# Designing a nanobody against the ParE toxin

The target is ParE, the toxin of the type II toxin-antitoxin system parDE from Pseudomonadota. Its site is a mostly helical surface, where a hydrophobic patch is bordered by acidic and polar side chains. Every structure here is a model, and every effect on binding comes from calculation rather than measurement.

Target sequence: MSRKPAVLRQRAEQEIDEALAHWLDQGGPALAGRFIDALQQALEHLSAHPGSASPRWGHELGLPGLRAWPLTRFPYLIFFVERPGHLDVWRVLHQRRDLPQGLLDDEPNLPDTD

Starting nanobody: EVQLVESGGGLVQAGGSLRLSCVASGIIDDNLLLAWYRQPPGNERDWVATIYQRRTHYADSVKGRFTVSRDNAKNTLYLQMNSLEPEDTATYYCWDSKRDIWGQGTLVTVSS

A model of the two together, with the target as the first chain:
């Protein structure tokens, strides 16, 4: 079974930067390291099993193909679309902050789900 | 087992610079969160800087003066320390978050 590498959009990269800064401030490199481990675990799982992720927000927002997956023990969701050769990672968002509104309002040019 | 070895410490006057190295006996790559800590004499070990991929973060006390970097081909983590102050006097340690291993430390003494 082939695995699809995750390719993060610039916005998702920036959101990881912000999350890292937050967890470093809250608990130093030990806590930040656990966040990175959770992120890597989630991306590795999605690389092998992208269909396991929830299509709920894609259905609710009229963005077919959009799926979401939670990080273990951290309050973040990974939002992505499966492409033929990779996972197109759109966002890494805090679970309670303005979802689904934050998905739409924080991105002036939403990427095509195809 | 991977080991980390720090070097480059020494005595330097305030305002001076030093570059510390941390050489790993195994592979370090962009998937590892690596950090520098320091332990001032008689005090607890404090975080200094962190690197993950191209992302770097610094404690407020060293921001703008210290730069962390890495050379994965040499399995080496660096800390460039500029504008050193007596308060920077400490034993400096590198740390690999995934393996939870520490180096033995290198002493930096900054004289006024």
């Amino acid at each position: 079974m082939s695995r699809k590498p995750a390719v993060l959009r610039q916005r998702a990269e920036q959101e990881i930067d912000e999350a890292l800064a937050h967890w470093l401030d809250q608990g130093g490199p030990a806590l930040a390291g656990r966040f990175i481990d959770a992120l890597q675990q989630a991306l590795e799982h999605l690389s092998a099993h992208p269909g396991s992720a929830s299509p709920r927000w894609g259905h609710e927002l009229g963005l077919p193909g959009l799926r979401a997956w939670p990080l273990t023990r951290f309050p973040y969701l990974i939002f992505f679309v499966e492409r033929p050769g990779h996972l197109d990672v759109w966002r890494v968002l805090h679970q309670r902050r303005d979802l689904p509104q934050g998905l739409l309002d924080d991105e002036p040019n939403l990427p095509d789900t195809d | 087992e991977v080991q980390l070895v720090e070097s480059g410490g020494g005595l330097v006057q305030a305002g001076g610079s030093l570059r510390l190295s941390c050489v790993a006996s195994g592979i370090i790559d962009d998937n590892l969160l690596l950090a520098w800590y320091r332990q001032p004499p008689g005090n607890e070990r404090d975080w200094v800087a962190t690197i993950y991929q191209r992302r770097t973060h610094y404690a407020d006390s060293v921001k703008g003066r210290f730069t962390v970097s890495r050379d994965n081909a040499k399995n080496t983590l660096y800390l460039q320390m500029n504008s050193l102050e007596p308060e920077d006097t400490a034993t400096y340690y590198c740390w690999d978050s995934k393996r939870d291993i520490w180096g033995q430390g290198t002493l930096v003494t900054v004289s006024s």

Residues are numbered sequentially along each chain, not by an antibody scheme. On the target, Ile16, Leu20, Leu24, Pro29 and Ile36 form much of the patch, with Glu13, Asp17, Asp37 and Gln40 around it. All substitutions are in the nanobody, and each design is built on and compared with the best design so far, initially the starting sequence.

Design 1 combines Y52R, R55K and S97E. In the binder's CDR2, Tyr52 rests on target Leu20 and Ile36 and hydrogen-bonds to Gln40, while Arg55 forms salt bridges with Glu13 and Asp17. Ser97 in CDR3 grazes target Gly33. Predicted affinity falls sharply, and the model cannot place the binder reliably. Putting a charge where a ring covered hydrophobic residues is a plausible cause, though any of the three could contribute.

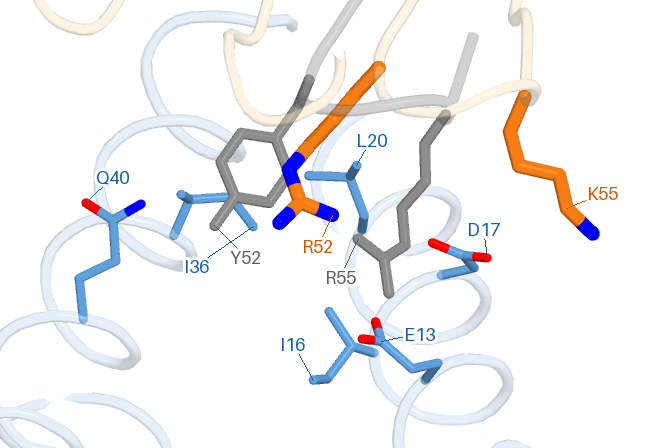
R55K and Y52R near target Glu13, Asp17, Ile36 and Gln40, with old side chains in gray, new ones in orange and target residues in blue. The close-ups each come from a single predicted structure, whose polar contacts are dashed; some don't hold up in repeat predictions, and the text doesn't count them.

Design 2 tries N31L, R55K and H57Y. The backbone of binder Asn31, in CDR1, hydrogen-bonds to target Gln40, Arg55 bridges Glu13 and Asp17, and His57 in CDR2 lies against Ala21 and Leu24. The combination is predicted to weaken binding. Leu31 keeps the backbone bond and Tyr57 adds target Leu20, but Lys55 holds only Asp17, and binder Lys98 loses its salt bridge to Asp37. Those losses may outweigh the extra packing.

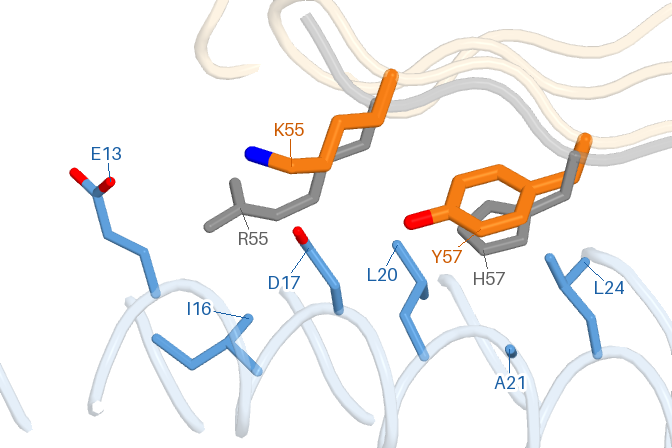
H57Y and R55K beside target Glu13, Asp17, Leu20, Ala21 and Leu24.

Design 3 pairs D29S with T50M. Binder Asp29 in CDR1 has no steady contact, and Thr50 in CDR2 touches target Leu24. Predicted affinity rises, making this the best design so far. Ser29 also stays clear of the target, whereas Met50 spreads across Leu20, Leu24 and Pro29. A longer, flexible nonpolar chain probably fills this patch better, although the substitutions are not tested separately.

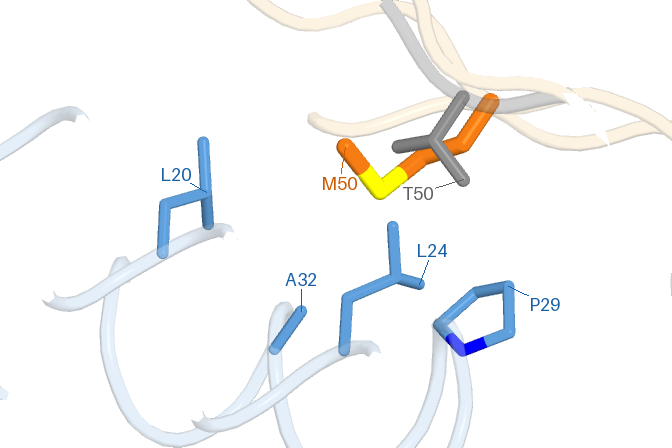
T50M with target Leu20, Leu24, Pro29 and Ala32.

Design 4 makes S29D, L33F and K98R. Binder Ser29 is away from the interface, Leu33 in CDR1 touches target Ala32, and Lys98 in CDR3 at this stage hydrogen-bonds to Gln40. The set is computed to be favorable, and all three are carried forward. Phe33 covers target Pro29, Ala32, Gly33 and Ile36, Arg98 forms a salt bridge with Glu44, and the restored Asp29 makes no steady contact. Some contacts go, including the backbone bond from binder Asn31. The small alanine and glycine seem to leave room for a flat ring, but the gain belongs to the group.

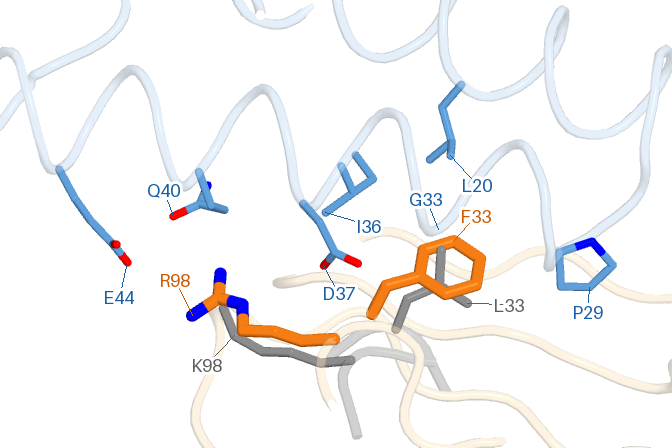
L33F and K98R with target Pro29, Gly33, Ile36, Gln40 and Glu44.

Design 5 makes one substitution, R55L. Binder Arg55 forms salt bridges with target Glu13 and Asp17, hydrogen-bonds to the Glu13 backbone and touches Leu20. The swap is predicted to strengthen binding, so it joins the best design so far. Leu55 nestles against target Glu13, Ile16, Asp17 and Leu20. Binder Tyr52 gains Ile16 and Leu39, and Arg54 settles against Glu13, though Ser97 loses its hydrogen bonds. Exposed salt bridges compete with water, so covering nonpolar surface is probably worth more here.

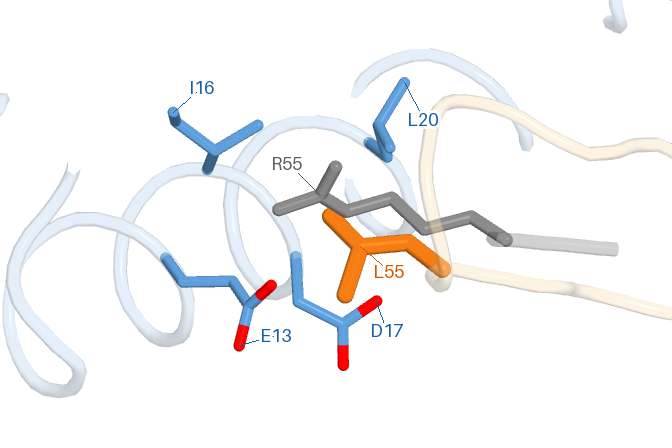
R55L among target Glu13, Ile16, Asp17 and Leu20.

Design 6 brings F33R, Y52L and R54G. Binder Phe33 covers the patch from target Leu20 to Ile36, Tyr52 contacts Ile16, Ile36, Leu39 and Gln40, and Arg54 in CDR2 pairs with Glu13. The result is computed to be strongly unfavorable, with no dependable binding arrangement. Both rings and a salt-bridge partner disappear together, so the cost cannot be assigned to one.

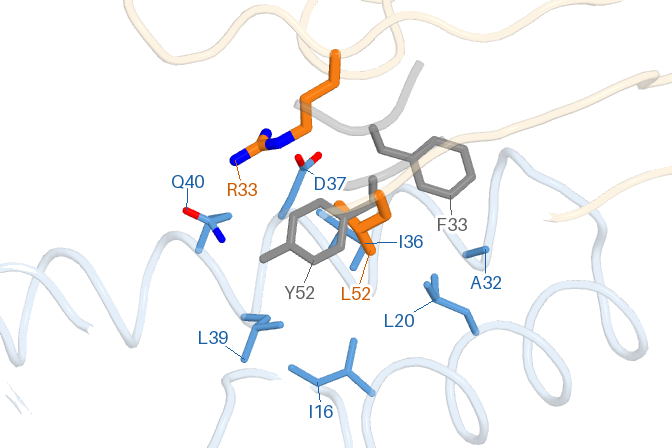
F33R and Y52L, laid onto the earlier design's pose, near target Ile16, Leu20, Ile36 and Gln40.

Design 7 tests F33L, L55N and S97A. Binder Phe33 sits over the central patch, Leu55 lies along the target helix from Glu13 to Leu20, and Ser97 brushes Gly33, Arg34 and Asp37. Predicted affinity falls a long way. Leu33 reaches only Ile36, Asn55 only Asp17, and Ala97 just skims Gly33. Thinner hydrophobic coverage at positions 33 and 55 is the likely reason.

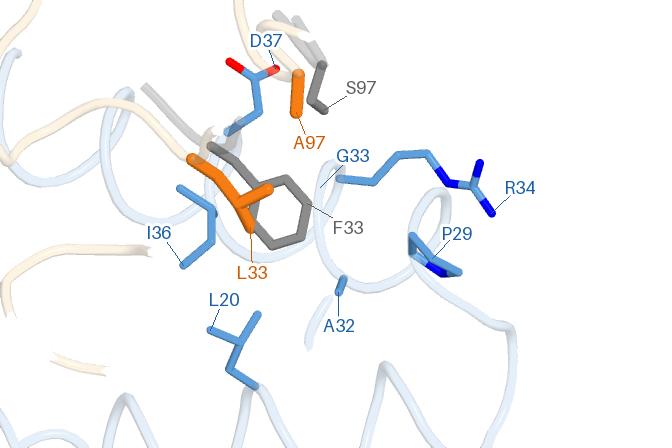
F33L and S97A with target Leu20, Pro29, Gly33, Ile36 and Asp37.

Design 8 introduces N31D, H57Y and D100K. Binder Asn31 leans on target Gln40, His57 now hydrogen-bonds to Asp17 as well as touching Ala21 and Leu24, and Asp100 in CDR3 has no steady partner. These are predicted to weaken binding greatly. The pose shifts: Asp31 meets target Pro5 and makes a backbone hydrogen bond to Gln40, Tyr57 touches Asp17, Leu20 and Ala21 without the histidine's bond, and Lys100 grazes Asp37. Binder Phe33 slides off Leu20, Pro29 and Ala32 toward Leu39 and Gln40, which may explain much of the loss.

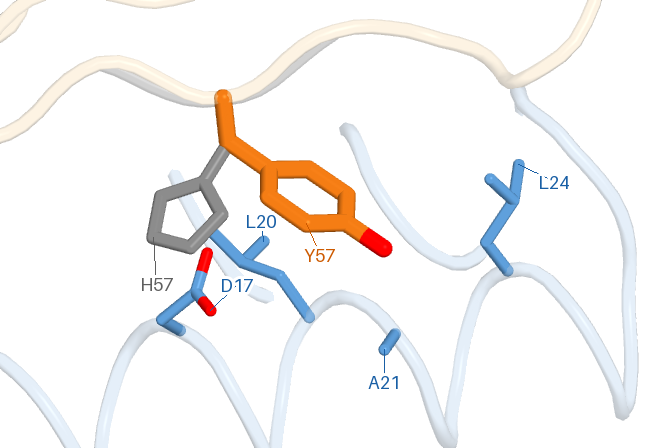
H57Y, with the old binder laid onto the new pose, beside target Asp17, Leu20, Ala21 and Leu24.

Design 9 changes only F33D. The binder's Phe33 contacts target Leu20, Pro29, Ala32, Gly33 and Ile36. Predicted affinity falls steeply, and no trustworthy complex emerges. Aspartate probably both leaves a gap and puts a charge against a surface with nothing to neutralize it.

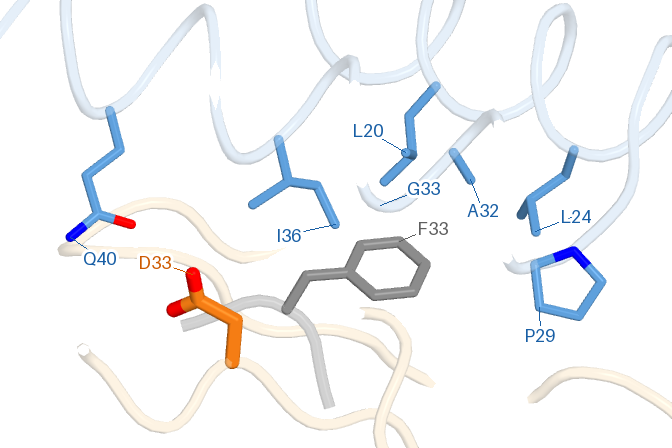
F33D facing target Leu20, Pro29, Ala32, Gly33 and Ile36.

Design 10 takes N31D alone, where binder Asn31 rests against target Gln40. Predicted affinity is about the same, and the substitution is not kept. The similarly shaped Asp31 makes the same contact, suggesting that its charge matters little here and that N31D alone does not account for design 8.

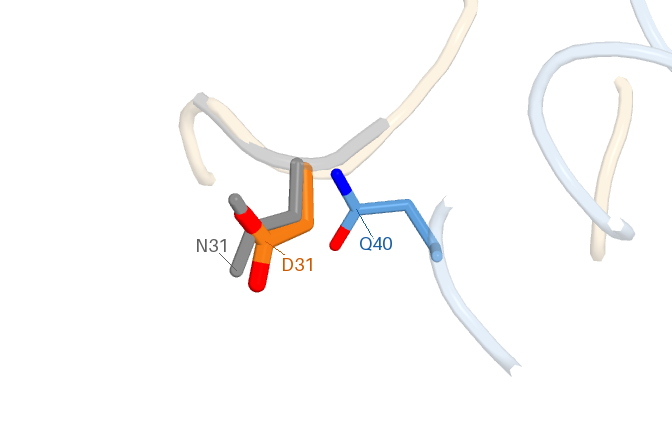
N31D next to target Gln40.

Design 11 combines Y52Q, L55Y and W95M. Binder Tyr52 spans target Ile16, Ile36, Leu39 and Gln40, Leu55 fits beside Ile16 and Leu20, and Trp95 in CDR3 lies on Pro29 and Ala30. Together they are computed to be highly unfavorable, and the binder's placement becomes uncertain. Losing two broad rings while adding bulk at position 55 could spoil the fit in several places.

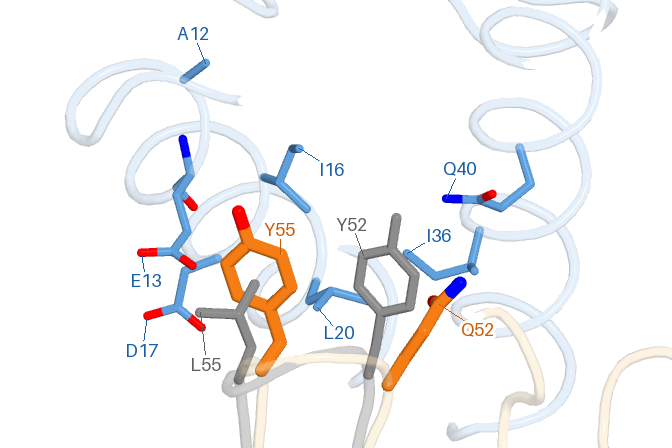
Y52Q and L55Y, laid onto the earlier design's pose, near target Ile16, Asp17, Leu20, Ile36 and Gln40.

Design 12 carries N31D, R54Q and H57L. Binder Asn31 touches target Gln40, Arg54 pairs with Glu13, and His57 hydrogen-bonds to Asp17. The trio is predicted to weaken binding severely, and the model settles on no convincing pose. Since N31D alone is neutral, suspicion falls on the other two, which remove side chains suited to the acidic edge.

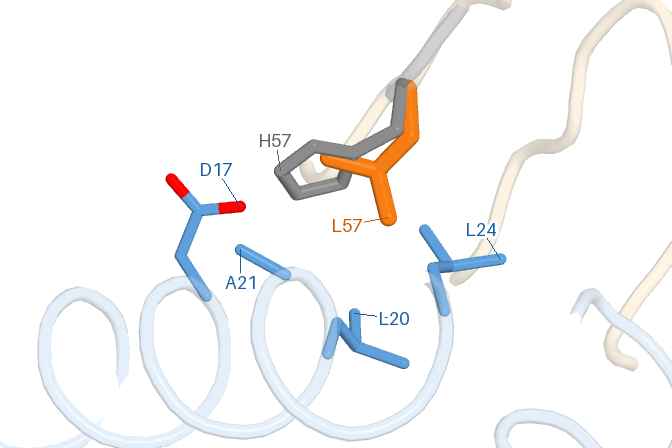
H57L, laid onto the earlier design's pose, with target Asp17, Leu20, Ala21 and Leu24.

Design 13 isolates Y52L. Binder Tyr52 lies against target Ile16, Ile36 and Leu39 and hydrogen-bonds to Gln40. Predicted affinity falls dramatically, with no reliable pose. Being hydrophobic is apparently not enough here: leucine lacks tyrosine's reach, flat face and hydroxyl. This substitution could by itself account for design 6.

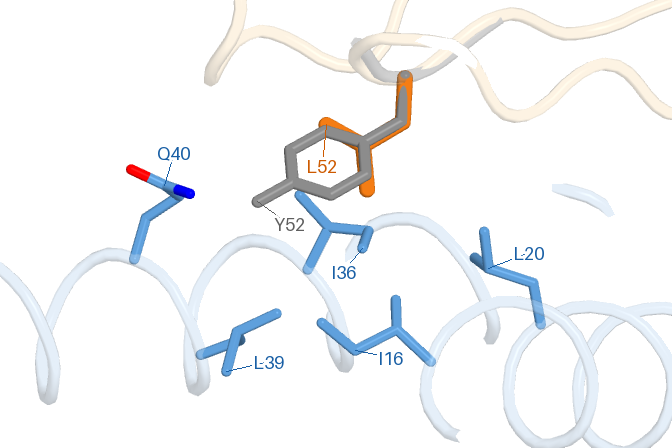
Y52L, laid onto the earlier design's pose, with target Ile16, Ile36, Leu39 and Gln40.

Design 14 makes R54K, at the binder arginine that touches target Glu13 and forms a salt bridge with it. Predicted binding is essentially unchanged, and Arg54 stays. Lys54 preserves the salt bridge, although both it and Leu55 lose packing against Glu13. Either positive side chain seems to serve.

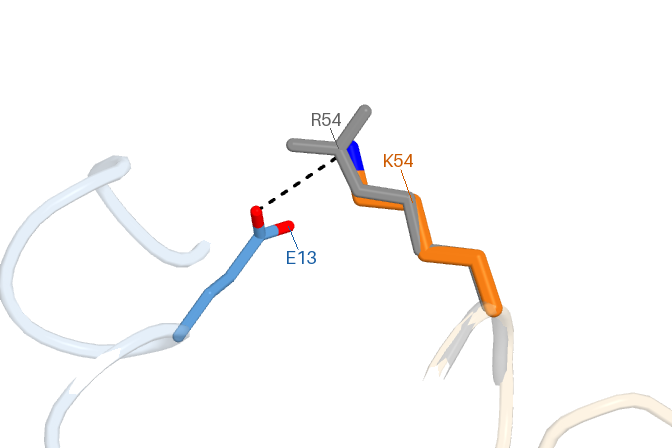
R54K beside target Glu13.

Design 15 tries F33T, Y52V and R54H. Binder Phe33 and Tyr52 both contact target Ile36 and its surroundings, while Arg54 pairs with Glu13. A large fall in predicted affinity follows, and the complex cannot be modelled with confidence. Short, branched side chains probably cannot span the surface the rings cover, and histidine, usually neutral, is a doubtful partner for glutamate.

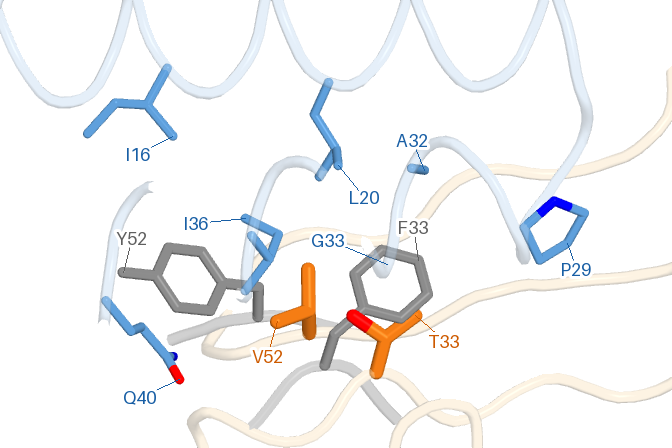
F33T and Y52V with target Ile16, Leu20, Pro29, Ile36 and Gln40.

Design 16 groups N31F, R54K and L55A. Binder Asn31 touches target Gln40, Arg54 pairs with Glu13, and Leu55 contacts Glu13, Ile16, Asp17 and Leu20. The changes are computed to be very unfavorable. Phe31 still meets Gln40 and Lys54 keeps the salt bridge, but Ala55 retains only Asp17, and binder Trp95 loses Ala30. With R54K neutral alone, the shrunken side chain at 55 is the likeliest cause, though N31F may contribute.

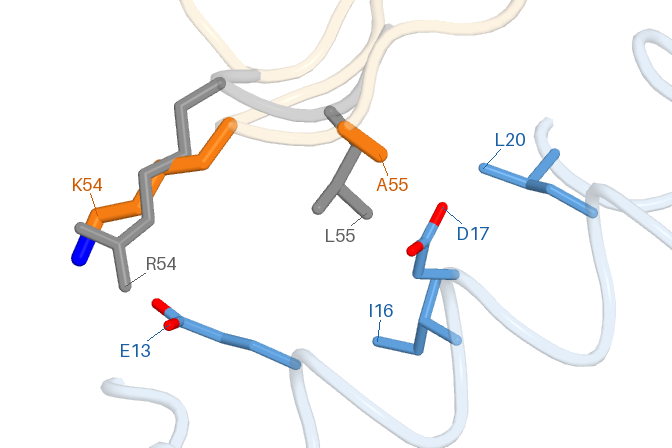
L55A and R54K along target Glu13, Ile16, Asp17 and Leu20.

Design 17 pairs F33W with L55K. Binder Phe33 lies over target Ala32, Gly33 and their neighbors, and Leu55 touches Ile16 and Leu20. This is predicted to weaken binding substantially, leaving the pose unresolved. Tryptophan may be too large for the space, lysine may give up leucine's compact packing, or both.

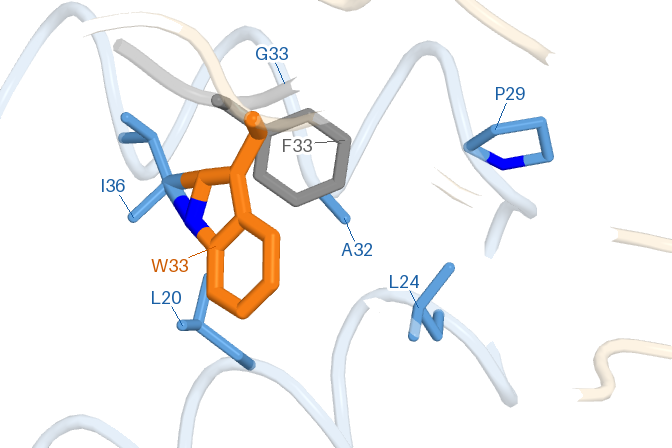
F33W against target Leu20, Pro29, Ala32, Gly33 and Ile36.

Design 18 makes F33S and R98T. Binder Phe33 covers the central patch, while Arg98 by now only brushes target Asp37 and Gln40. Predicted affinity falls heavily, and no credible pose is found. Given how little Arg98 touches, replacing the ring with a small polar serine is the more probable cause.

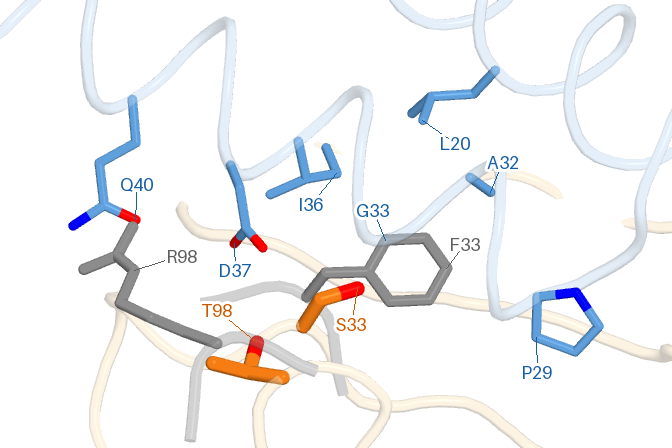
F33S and R98T with target Pro29, Gly33, Ile36, Asp37 and Gln40.

Design 19 tests H57L alone. Binder His57 hydrogen-bonds to target Asp17 and rests on Ala21 and Leu24. The substitution is computed to be strongly unfavorable, and the model gives no dependable placement. Leucine cannot make that bond and has a different shape, so this spot seems to suit a compact polar ring. H57L could by itself explain design 12.

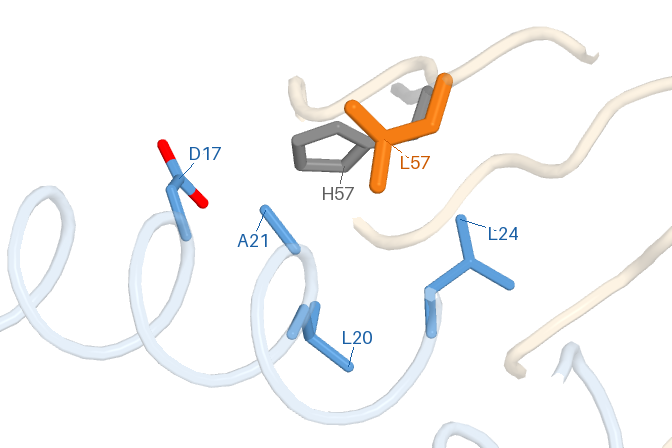
H57L beside target Asp17, Leu20, Ala21 and Leu24.

The overall best is design 5, which differs from the start by L33F, T50M, R55L and K98R. Its predicted binding is far stronger than the starting nanobody's, and its interface is modelled with confidence.

Final sequence: EVQLVESGGGLVQAGGSLRLSCVASGIIDDNLFLAWYRQPPGNERDWVAMIYQRLTHYADSVKGRFTVSRDNAKNTLYLQMNSLEPEDTATYYCWDSRRDIWGQGTLVTVSS

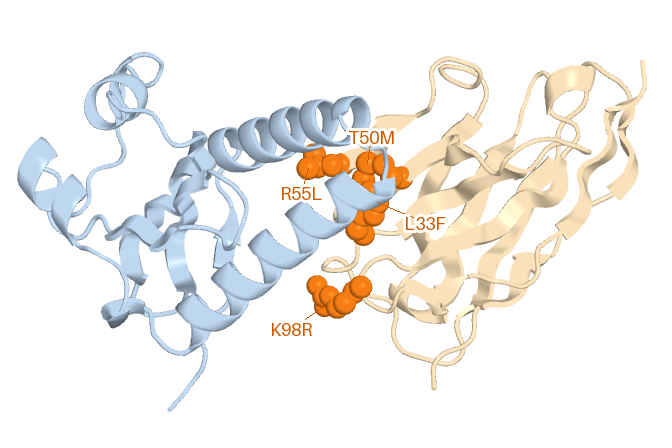
The whole final complex, with the target in pale blue, the binder in pale orange and side chains that differ from the start as orange spheres.

For this target, the predictions favor well-fitted hydrophobic side chains in the middle and polar partners at the edge. At binder position 33 they favor phenylalanine, lying over target Gly33 and its nonpolar neighbors. At 52 they favor tyrosine, which covers Ile16, Ile36 and Leu39 while hydrogen-bonding to Gln40. At 55, leucine against Ile16 and Leu20 is preferred to arginine despite the nearby acids. Binder Met50, Trp95 and the framework residues Tyr37 and Trp47 complete the cover around target Leu24, Pro29 and Ala30, though none is tested alone.

Along the acidic edge, the predictions favor histidine at binder position 57, facing target Asp17, and accept arginine or lysine at 54, facing Glu13. Position 31 takes asparagine or aspartate, and evidence for arginine at 98 is weak. The clearest things to avoid are aspartate at 33 and leucine at 52 or 57, each computed to be very costly alone. Combined substitutions also caution against other replacements for either central ring, and against small or polar side chains at 55.